Nanobody designs against an ANTAR domain-containing protein from Verrucomicrobiota

The target is an ANTAR domain-containing protein from Verrucomicrobiota, and the sequence shown may be one domain of it.

Target sequence: MTELEQLTALCARLGAEPAQAATMAAQLLKRAEQLAADRQIPRTEALAYLLNLVVQGRNGEVPPAFRPPSPEGGDKRG

Starting nanobody, with residues numbered sequentially along the chain: DVQLQASGGGSVQAGGSLRLSCVASQNISSMVLLGWYRQVPGSQRERVALIVLSSTEYAGSVEGRFTISRDNAKNSIYLQMNNLKPEDSAVYYCRAGSDRSYWGQGTQVTVSS

Folding the sequences together gives this model.
């Protein structure tokens, strides 16, 4: 099973319509690749960050200590 | 709700090995994030090892020494820790994520010089 297929299934479990789930999964992968390039981190780490945000949004009780901070030194009003 | 129970911690001398286990009360085959984190009192909980979809990711300080694995049939996640160092001493927490995140209660690992 490919990463895209796994993410499509996740999106469907989170309530995405079948016609939309694959598109949302592809966009998530694209954002993970862009994040990895922007922050010079491994692609798997960028995926972990983005998936953590998705899961935290459903949970609501994760302490701030588990939220990824803004990129180090990169978050300057600009 | 999924309950996670972590076990396998203990005291060992530097250079030793431990294997942590985490048993889930429900099927983990659909989990997209599985992992181990650790925390020393007064510090932030830090990522140790993750299975993200089908890939593994390790903190640099444990790469080559620790191995994460899963057994879907047993609803279990494992962390094999080799060549342990005193700085590995912490409470280790397992995590499973799907539509929400679940955490174990932790198991203490103490590595003495």
């Amino acid at each position: 099973m490919t990463e895209l297929e796994q993410l499509t299934a996740l999106c469907a479990r989170l309530g995405a319509e079948p016609a939309q789930a694959a598109t949302m999964a592809a966009q998530l992968l694209k954002r993970a690749e862009q994040l990895a390039a922007d922050r010079q981190i491994p692609r798997t780490e960028a995926l972990a960050y983005l998936l953590n945000l998705v899961v935290q949004g459903r949970n609501g009780e994760v302490p701030p200590a588990f939220r990824p901070p803004s990129p180090e030194g990169g978050d300057k009003r600009g | 709700d999924v309950q996670l129970q972590a076990s396998g911690g203990g005291s060992v001398q530097a250079g030793g090995s431990l294997r942590l286990s985490c048993v889930a009360s429900q099927n983990i085959s659909s989990m997209v994030l599985l992992g181990w984190y650790r925390q020393v009192p007064g510090s932030q909980r830090e990522r140790v090892a993750l299975i993200v979809l089908s890939s593994t990711e390790y903190a640099g300080s444990v790469e080559g020494r620790f191995t994460i694995s899963r057994d879907n049939a047993k609803n279990s996640i494992y962390l094999q820790m080799n060549n342990l160092k005193p700085e590995d001493s912490a409470v280790y927490y397992c995590r499973a994520g799907s539509d929400r995140s679940y955490w174990g209660q932790g198991t203490q690992v103490t590595v003495s010089s």

All structures and rankings here are computed; they express how good each interface is predicted to be, and no experiment supports them.

The first design carries S54Q + E57W, both in CDR2, the nanobody's second binding loop. It ranks better than the start and becomes the best design so far. The start has no reliable modelled pose, so its contacts cannot be compared. In the new model, binder Gln54 hydrogen-bonds to the backbone of target Met1 and to target Gln6, and lies against Glu3. Binder Trp57 covers target Glu45. Gln54 probably helps because its polar side chain can hydrogen-bond where the target offers polar partners, though the two mutations are not separated.

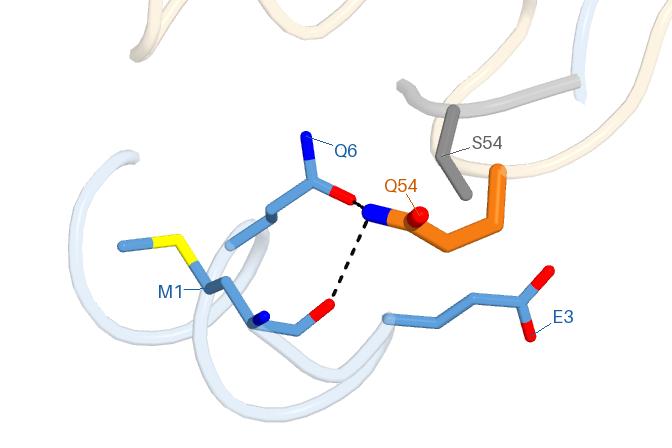
S54Q, with the old side chain in gray, the new one in orange and target residues Met1, Glu3 and Gln6 in blue. Here and below, any dashes link polar atoms that lie close in one sampled model; the description keeps to bonds found in a majority of the models.

Next comes V52P + D99W, one mutation in CDR2 and one in CDR3, the third binding loop. It ranks far worse, so neither is kept. In the best design so far, binder Val52 sits against target Thr44, Leu47 and Ala48, while binder Asp99 lies against Arg13 and Leu14. The variant has no dependable pose to show what replaces these contacts. One likely factor is that Trp99 gives up a negative charge beside the positive Arg13, but the pair cannot be untangled.

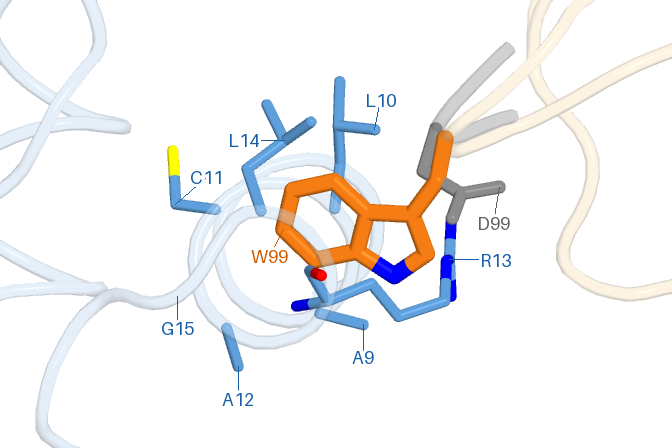
D99W laid onto the earlier design's pose, with target residues Arg13 and Leu14 among those drawn.

S98D + R100G changes two CDR3 residues and ranks far worse; the best design stays as it was. Binder Ser98 makes only light contact with target Leu10, Arg13 and Val55, whereas binder Arg100 rests against target Arg58. The model of the variant is too uncertain to read. Glycine has no side chain to cover Arg58, which may contribute to the predicted loss, but the share due to each mutation is unknown.

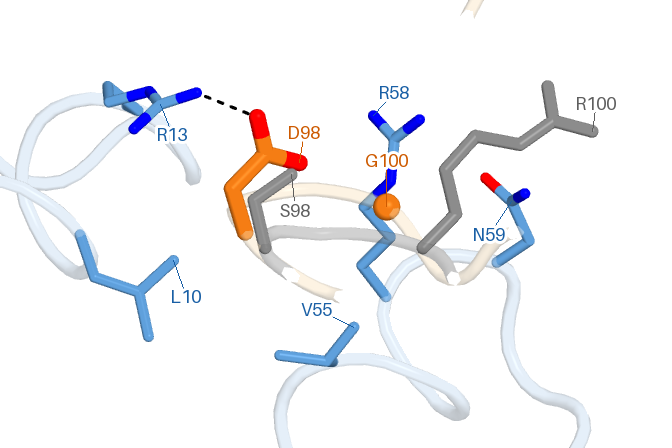
S98D + R100G, with target residues Leu10, Arg13, Val55, Arg58 and Asn59.

With S98N + D99S, again in CDR3, the design ranks worse and is set aside. Ser98 starts with its light touch on target Leu10, Arg13 and Val55, and Asp99 with its fuller contact on Arg13 and Leu14. No trustworthy pose shows where Asn98 and Ser99 go. Serine is neutral, so losing the negative charge near Arg13 is a plausible cause, though Asn98 may share the blame.

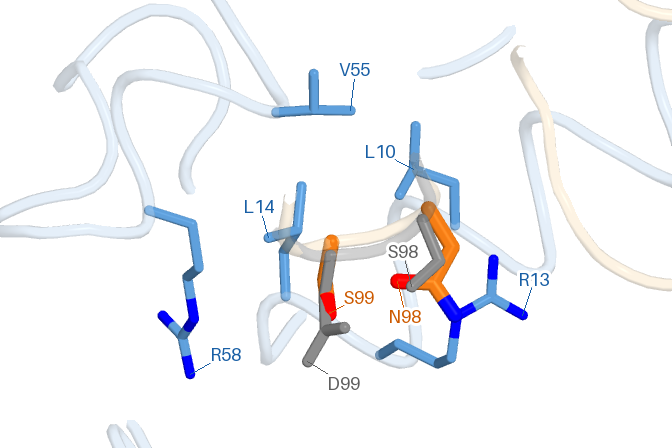
S98N + D99S laid onto the earlier design's pose, with target residues Leu10, Arg13, Leu14, Val55 and Arg58.

L50I + G97E pairs a CDR2 mutation with a CDR3 one. The result is a large predicted loss, and both are dropped. Beforehand, binder Leu50 grazes target Ala48 and binder Gly97 grazes target Val55. The variant's pose is unreliable, so its contacts are unknown. Glu97 would bring a charge towards nonpolar Val55, a poor match in polarity, but L50I changes at the same time.

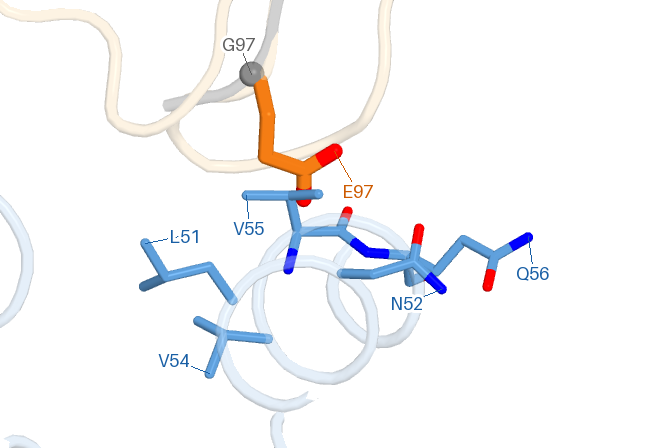
G97E laid onto the earlier design's pose, with target residues Leu51, Asn52 and Val55 among those drawn.

W57E + D99S ranks worse than the best design so far, which is retained. Binder Trp57 had covered target Glu45; Glu57 only skims Glu45 and Ala48. Ser99 likewise keeps just a light contact with Leu10, Arg13 and Leu14. A glutamate facing Glu45 sets like charges near each other, which probably hurts, although D99S could account for part of the loss.

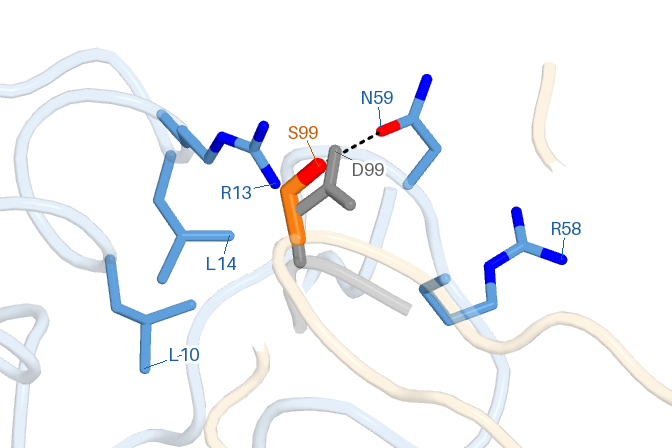
D99S, with target residues Leu10, Arg13, Leu14, Arg58 and Asn59.

L33M + S55D places one mutation in CDR1, the first binding loop, and one in CDR2. This design ranks better, and both mutations are carried forward. Binder Leu33 had touched target Asn52; Met33 reaches Ala48, Leu51 and Asn52. Asp55 keeps the contact with Thr44 that Ser55 had, but its negative charge lies close to that of Glu3. The gain may therefore owe more to methionine's wider nonpolar contact, though the pair does not prove it.

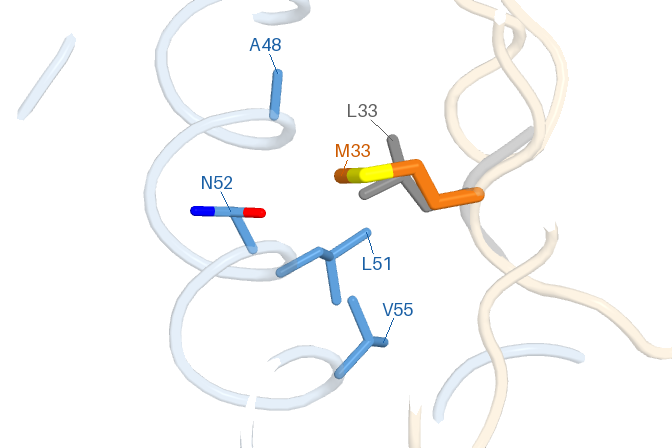
L33M, with target residues Ala48, Leu51, Asn52 and Val55.

L53Q + Q54S alters two neighbours in CDR2 and ranks far worse, leaving the best design unchanged. Binder Leu53 sits among target Glu3, Gln6, Leu7, Leu47 and Leu51, and binder Gln54 holds its hydrogen bonds to the Met1 backbone and to Gln6. The variant gives no firm pose. Gln53 is likely too polar for a spot lined by several leucines, while the shorter Ser54 may also matter.

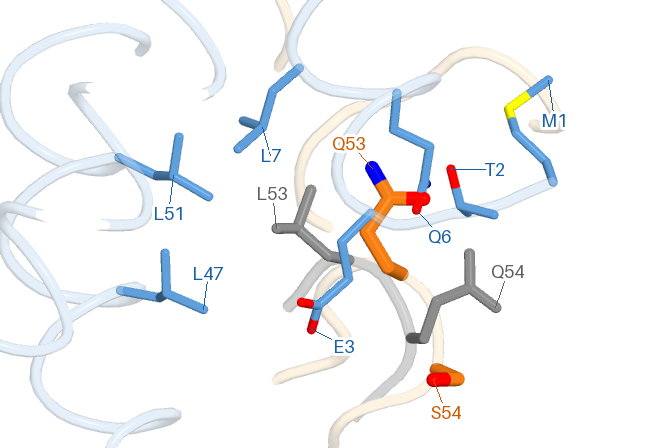
L53Q + Q54S laid onto the earlier design's pose, with target residues Met1, Glu3, Gln6, Leu7 and Leu47 among those drawn.

G97L is a single CDR3 mutation, and it ranks far better, becoming the best design so far. Gly97 had only brushed target Val55; Leu97 rests firmly on Leu51 and Val55. The pose shifts as well: binder Met33 loses its contacts with Leu51 and Asn52, and binder Leu53 loses Leu51. The likeliest reason for the gain is that a nonpolar side chain now covers a nonpolar patch that glycine left open.

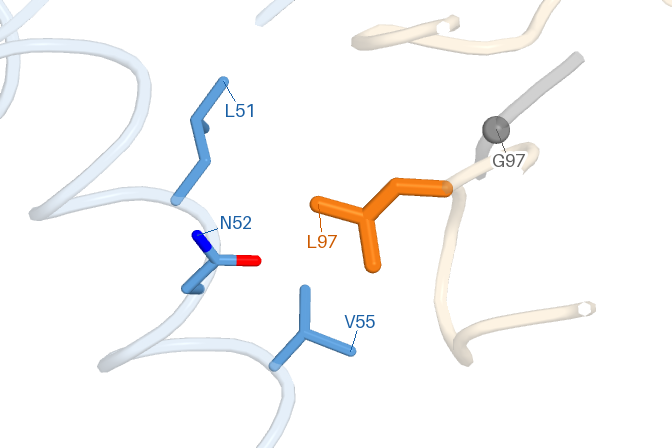
G97L, with target residues Leu51, Asn52 and Val55.

V32G + V52Y, in CDR1 and CDR2, brings a large predicted loss and is not kept. In the best design so far, binder Val32 lies against target Leu10 and Leu51, and binder Val52 against Thr44, Leu47 and Ala48. The variant's placement is too uncertain to compare. Gly32 removes a nonpolar side chain from between two leucines, a probable cost, but the larger Tyr52 could be equally to blame.

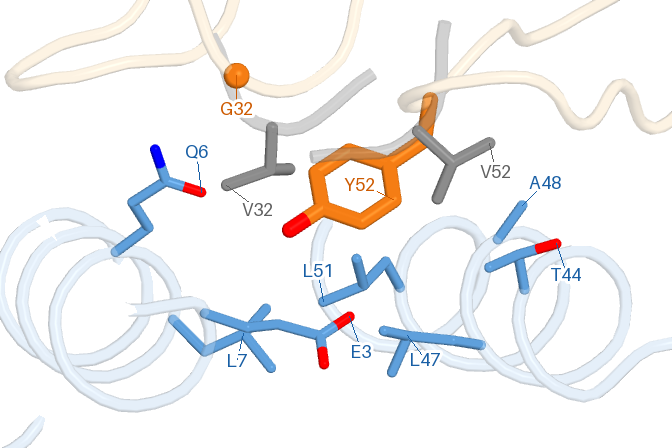
V32G + V52Y, with target residues Leu7, Thr44, Leu47, Ala48 and Leu51 among those drawn.

L53K + S98R adds a positive charge in CDR2 and another in CDR3. It ranks far worse, so Leu53 and Ser98 remain. Leu53 contacts target Glu3, Gln6, Leu7 and Leu47, and Ser98 lightly meets Leu10, Arg13 and Val55. No reliable pose emerges for the variant. Arg98 would put like charge near Arg13, which may count against it; Lys53, though opposite in charge to Glu3, also gives up a nonpolar side chain beside two leucines.

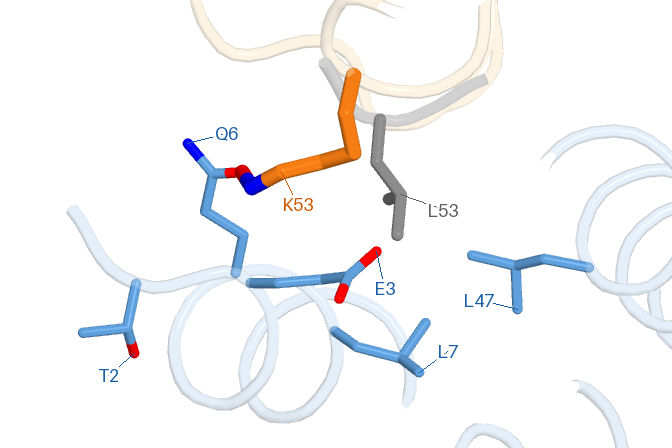
L53K, with target residues Thr2, Glu3, Gln6, Leu7 and Leu47.

M33F, alone in CDR1, ranks worse and is not adopted. Phe33 keeps the contact with target Ala48 and adds Leu51. The pose moves, bringing a salt bridge from binder Asp55 to target Arg43, a hydrogen bond from Ser98 to Arg13, and contact between Val32 and Gln6. Against this, Val52 loses Ala48, Gln54 its hydrogen bond to Gln6, and Asp99 its contact with Leu14. The bulkier ring may force these changes.

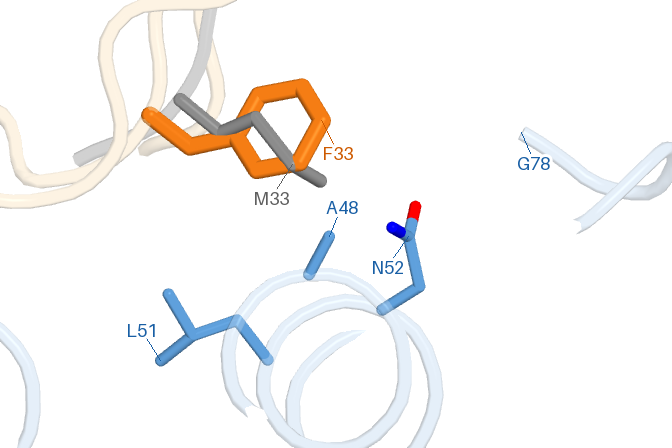
M33F, with target residues Ala48, Leu51, Asn52 and Gly78.

Q54R + D55S, both in CDR2, ranks about level with the best design so far, which stays in place. Arg54 keeps the hydrogen bond to the Met1 backbone and lies against target Thr2 and Glu3, but loses the one to Gln6. Ser55 touches Thr44, where Asp55 had its charge near Glu3. The pose shifts too. Arginine's charge is opposite to that of Glu3, which may offset the lost hydrogen bond.

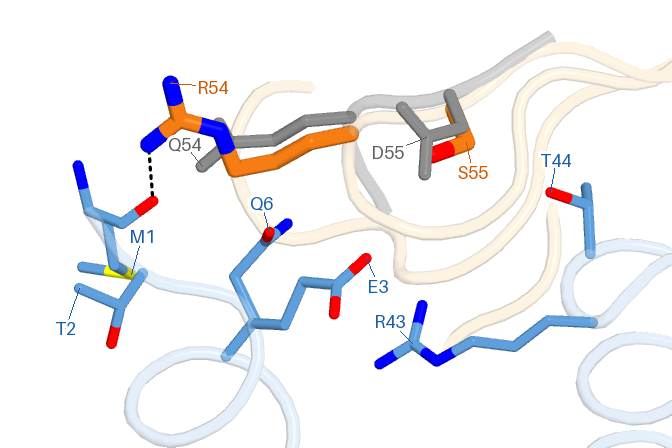
Q54R + D55S, with target residues Met1, Glu3, Gln6 and Thr44 among those drawn.

D55S is now tried by itself and makes practically no difference, so Asp55 stays. Again the pose moves, Ser55 rests on target Thr44, and the negative charge near Glu3 is gone. Relief from like charge might have been expected to help, yet no gain is predicted, and the contacts do not say why. Position 55 seems to tolerate either residue.

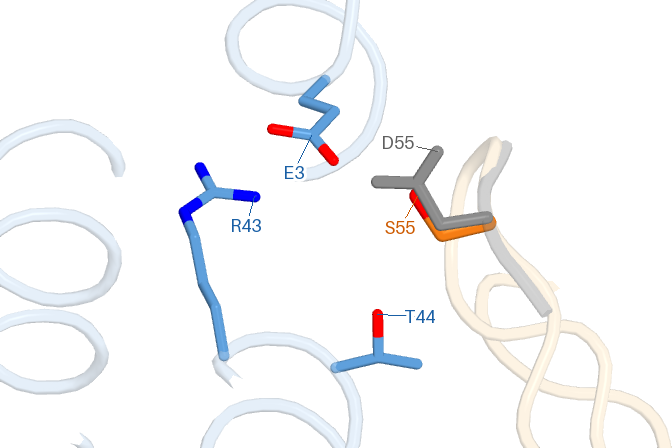
D55S, with target residues Glu3, Arg43 and Thr44.

S98G, in CDR3, leaves the ranking essentially unchanged and is not carried forward. Gly98 still lightly touches target Leu10 and Val55 but no longer Arg13, and neighbouring Asp99 loses its contact with Leu14. Ser98 is small and made only slight contact to begin with, so its side chain probably contributes little.

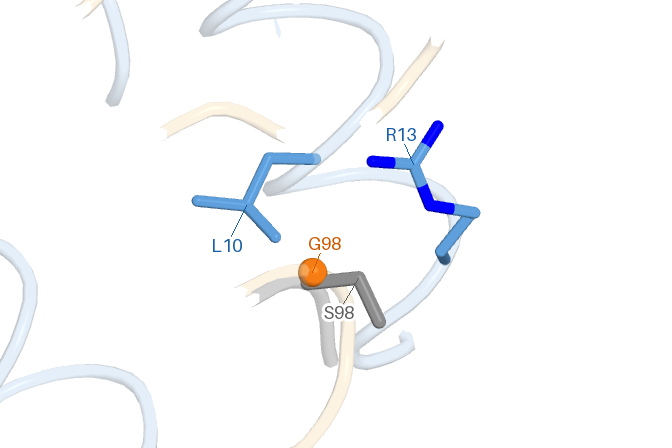
S98G, with target residues Leu10 and Arg13.

V32Y + R100L, in CDR1 and CDR3, ranks worse, and the earlier residues are kept. Tyr32 contacts target Gln6 and Leu10 and hydrogen-bonds to the Leu10 backbone, but loses Leu51. Leu100 only skims Val55, Arg58 and Asn59, much as Arg100 skimmed Val55 and Asn59. In the shifted pose, Leu97 also loses Leu51. Tyrosine's size may disturb this nonpolar contact, though R100L cannot be excluded.

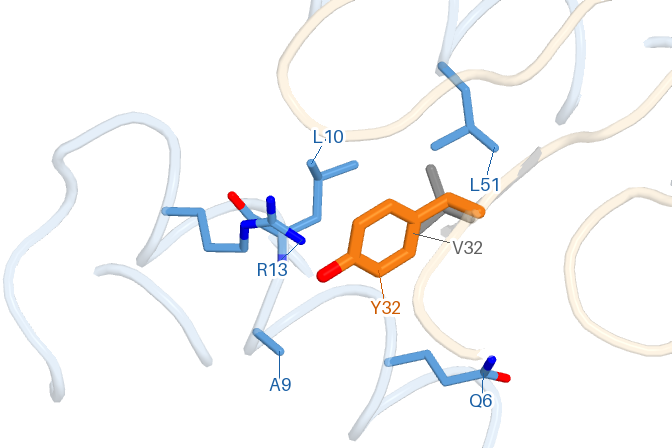
V32Y, with target residues Gln6, Leu10 and Leu51 among those drawn.

M33L returns CDR1 to the starting residue and ranks about the same; Met33 is retained. Both side chains rest on target Ala48, even though the pose shifts. Leucine and methionine are both nonpolar and similar in size, which fits the even result.

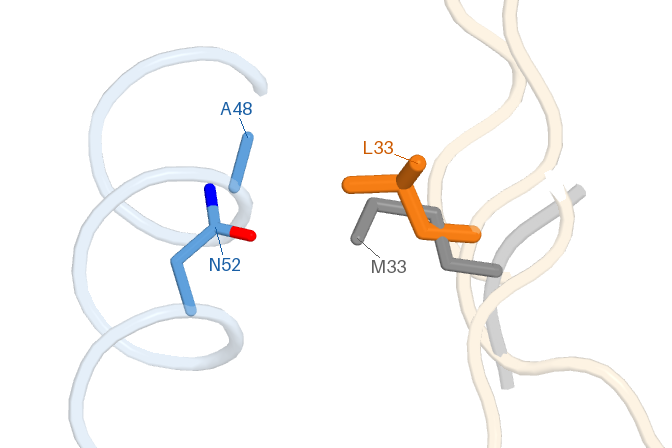
M33L, with target residues Ala48 and Asn52.

V52L, a single CDR2 mutation, ranks far worse and is rejected. Leu52 keeps every target contact of Val52, namely Thr44, Leu47 and Ala48, and even adds Leu51. However, the pose shifts and binder Val32 loses Leu51. The longer side chain may crowd this spot, but the contacts alone do not explain so large a loss.

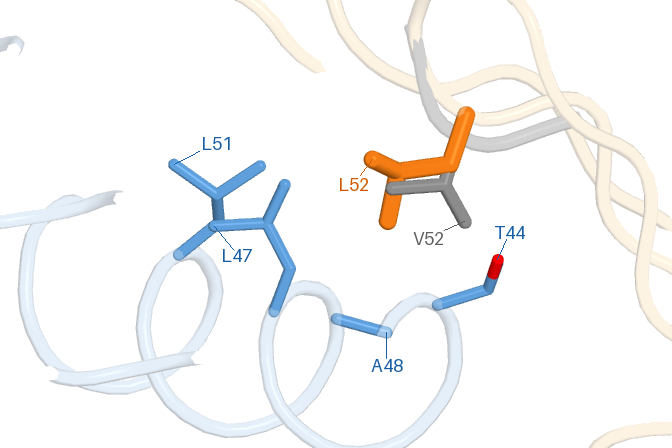
V52L, with target residues Thr44, Leu47, Ala48 and Leu51.

T56F + W57Y changes adjacent CDR2 residues and ranks far worse, so the best design stands. Phe56 touches target Thr44 as lightly as Thr56 did. Tyr57 still covers Glu45 but loses the hydrogen bond to it and the contact with Thr44 that Trp57 made. A new salt bridge between binder Asp55 and target Arg43 does not compensate. The smaller aromatic side chain at 57 is a likely cause, though T56F is not ruled out.

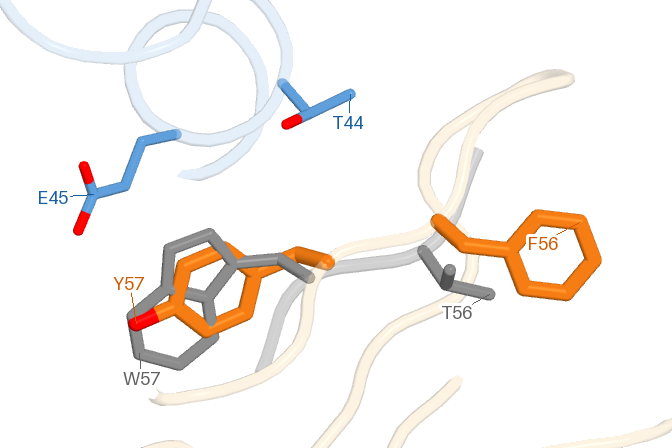
T56F + W57Y, with target residues Thr44 and Glu45.

The overall best design is the start plus L33M, S54Q, S55D, E57W and G97L, and it ranks far better than the start.

Final sequence: DVQLQASGGGSVQAGGSLRLSCVASQNISSMVMLGWYRQVPGSQRERVALIVLQDTWYAGSVEGRFTISRDNAKNSIYLQMNNLKPEDSAVYYCRALSDRSYWGQGTQVTVSS

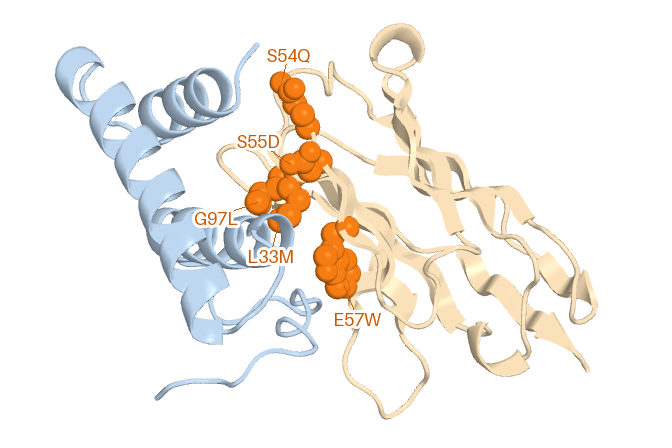
The whole final complex, with the target in pale blue, the binder in pale orange and the side chains that differ from the start as orange spheres.

For this target, the predictions favor a nonpolar core with polar contacts around it. Leu97 is the clearest lesson, since it was tested alone: a nonpolar side chain over target Leu51 and Val55 is far better than glycine. Val52, against Thr44, Leu47 and Ala48, is best left alone, as even leucine costs a great deal. Leu53, near Leu7 and Leu47, and Val32, between Leu10 and Leu51, also look best as compact nonpolar residues, though their replacements were tested only in pairs. Position 33 accepts methionine or leucine, but not phenylalanine as readily.

Around this core, position 54 suits a side chain that can hydrogen-bond to the Met1 backbone; glutamine does so, and arginine appears to serve as well. Trp57 is favored over Glu45, and Asp99 beside Arg13 and Leu14, again on evidence from paired mutations. The unchanged framework residue Arg47 forms a salt bridge with Glu45, and Tyr37 rests on Pro69. Positions 55 and 98 are more forgiving: serine matches aspartate at 55, and glycine matches serine at 98. The predictions advise against polar or charged residues at 53, extra bulk at 52, and glutamate at 57 facing Glu45.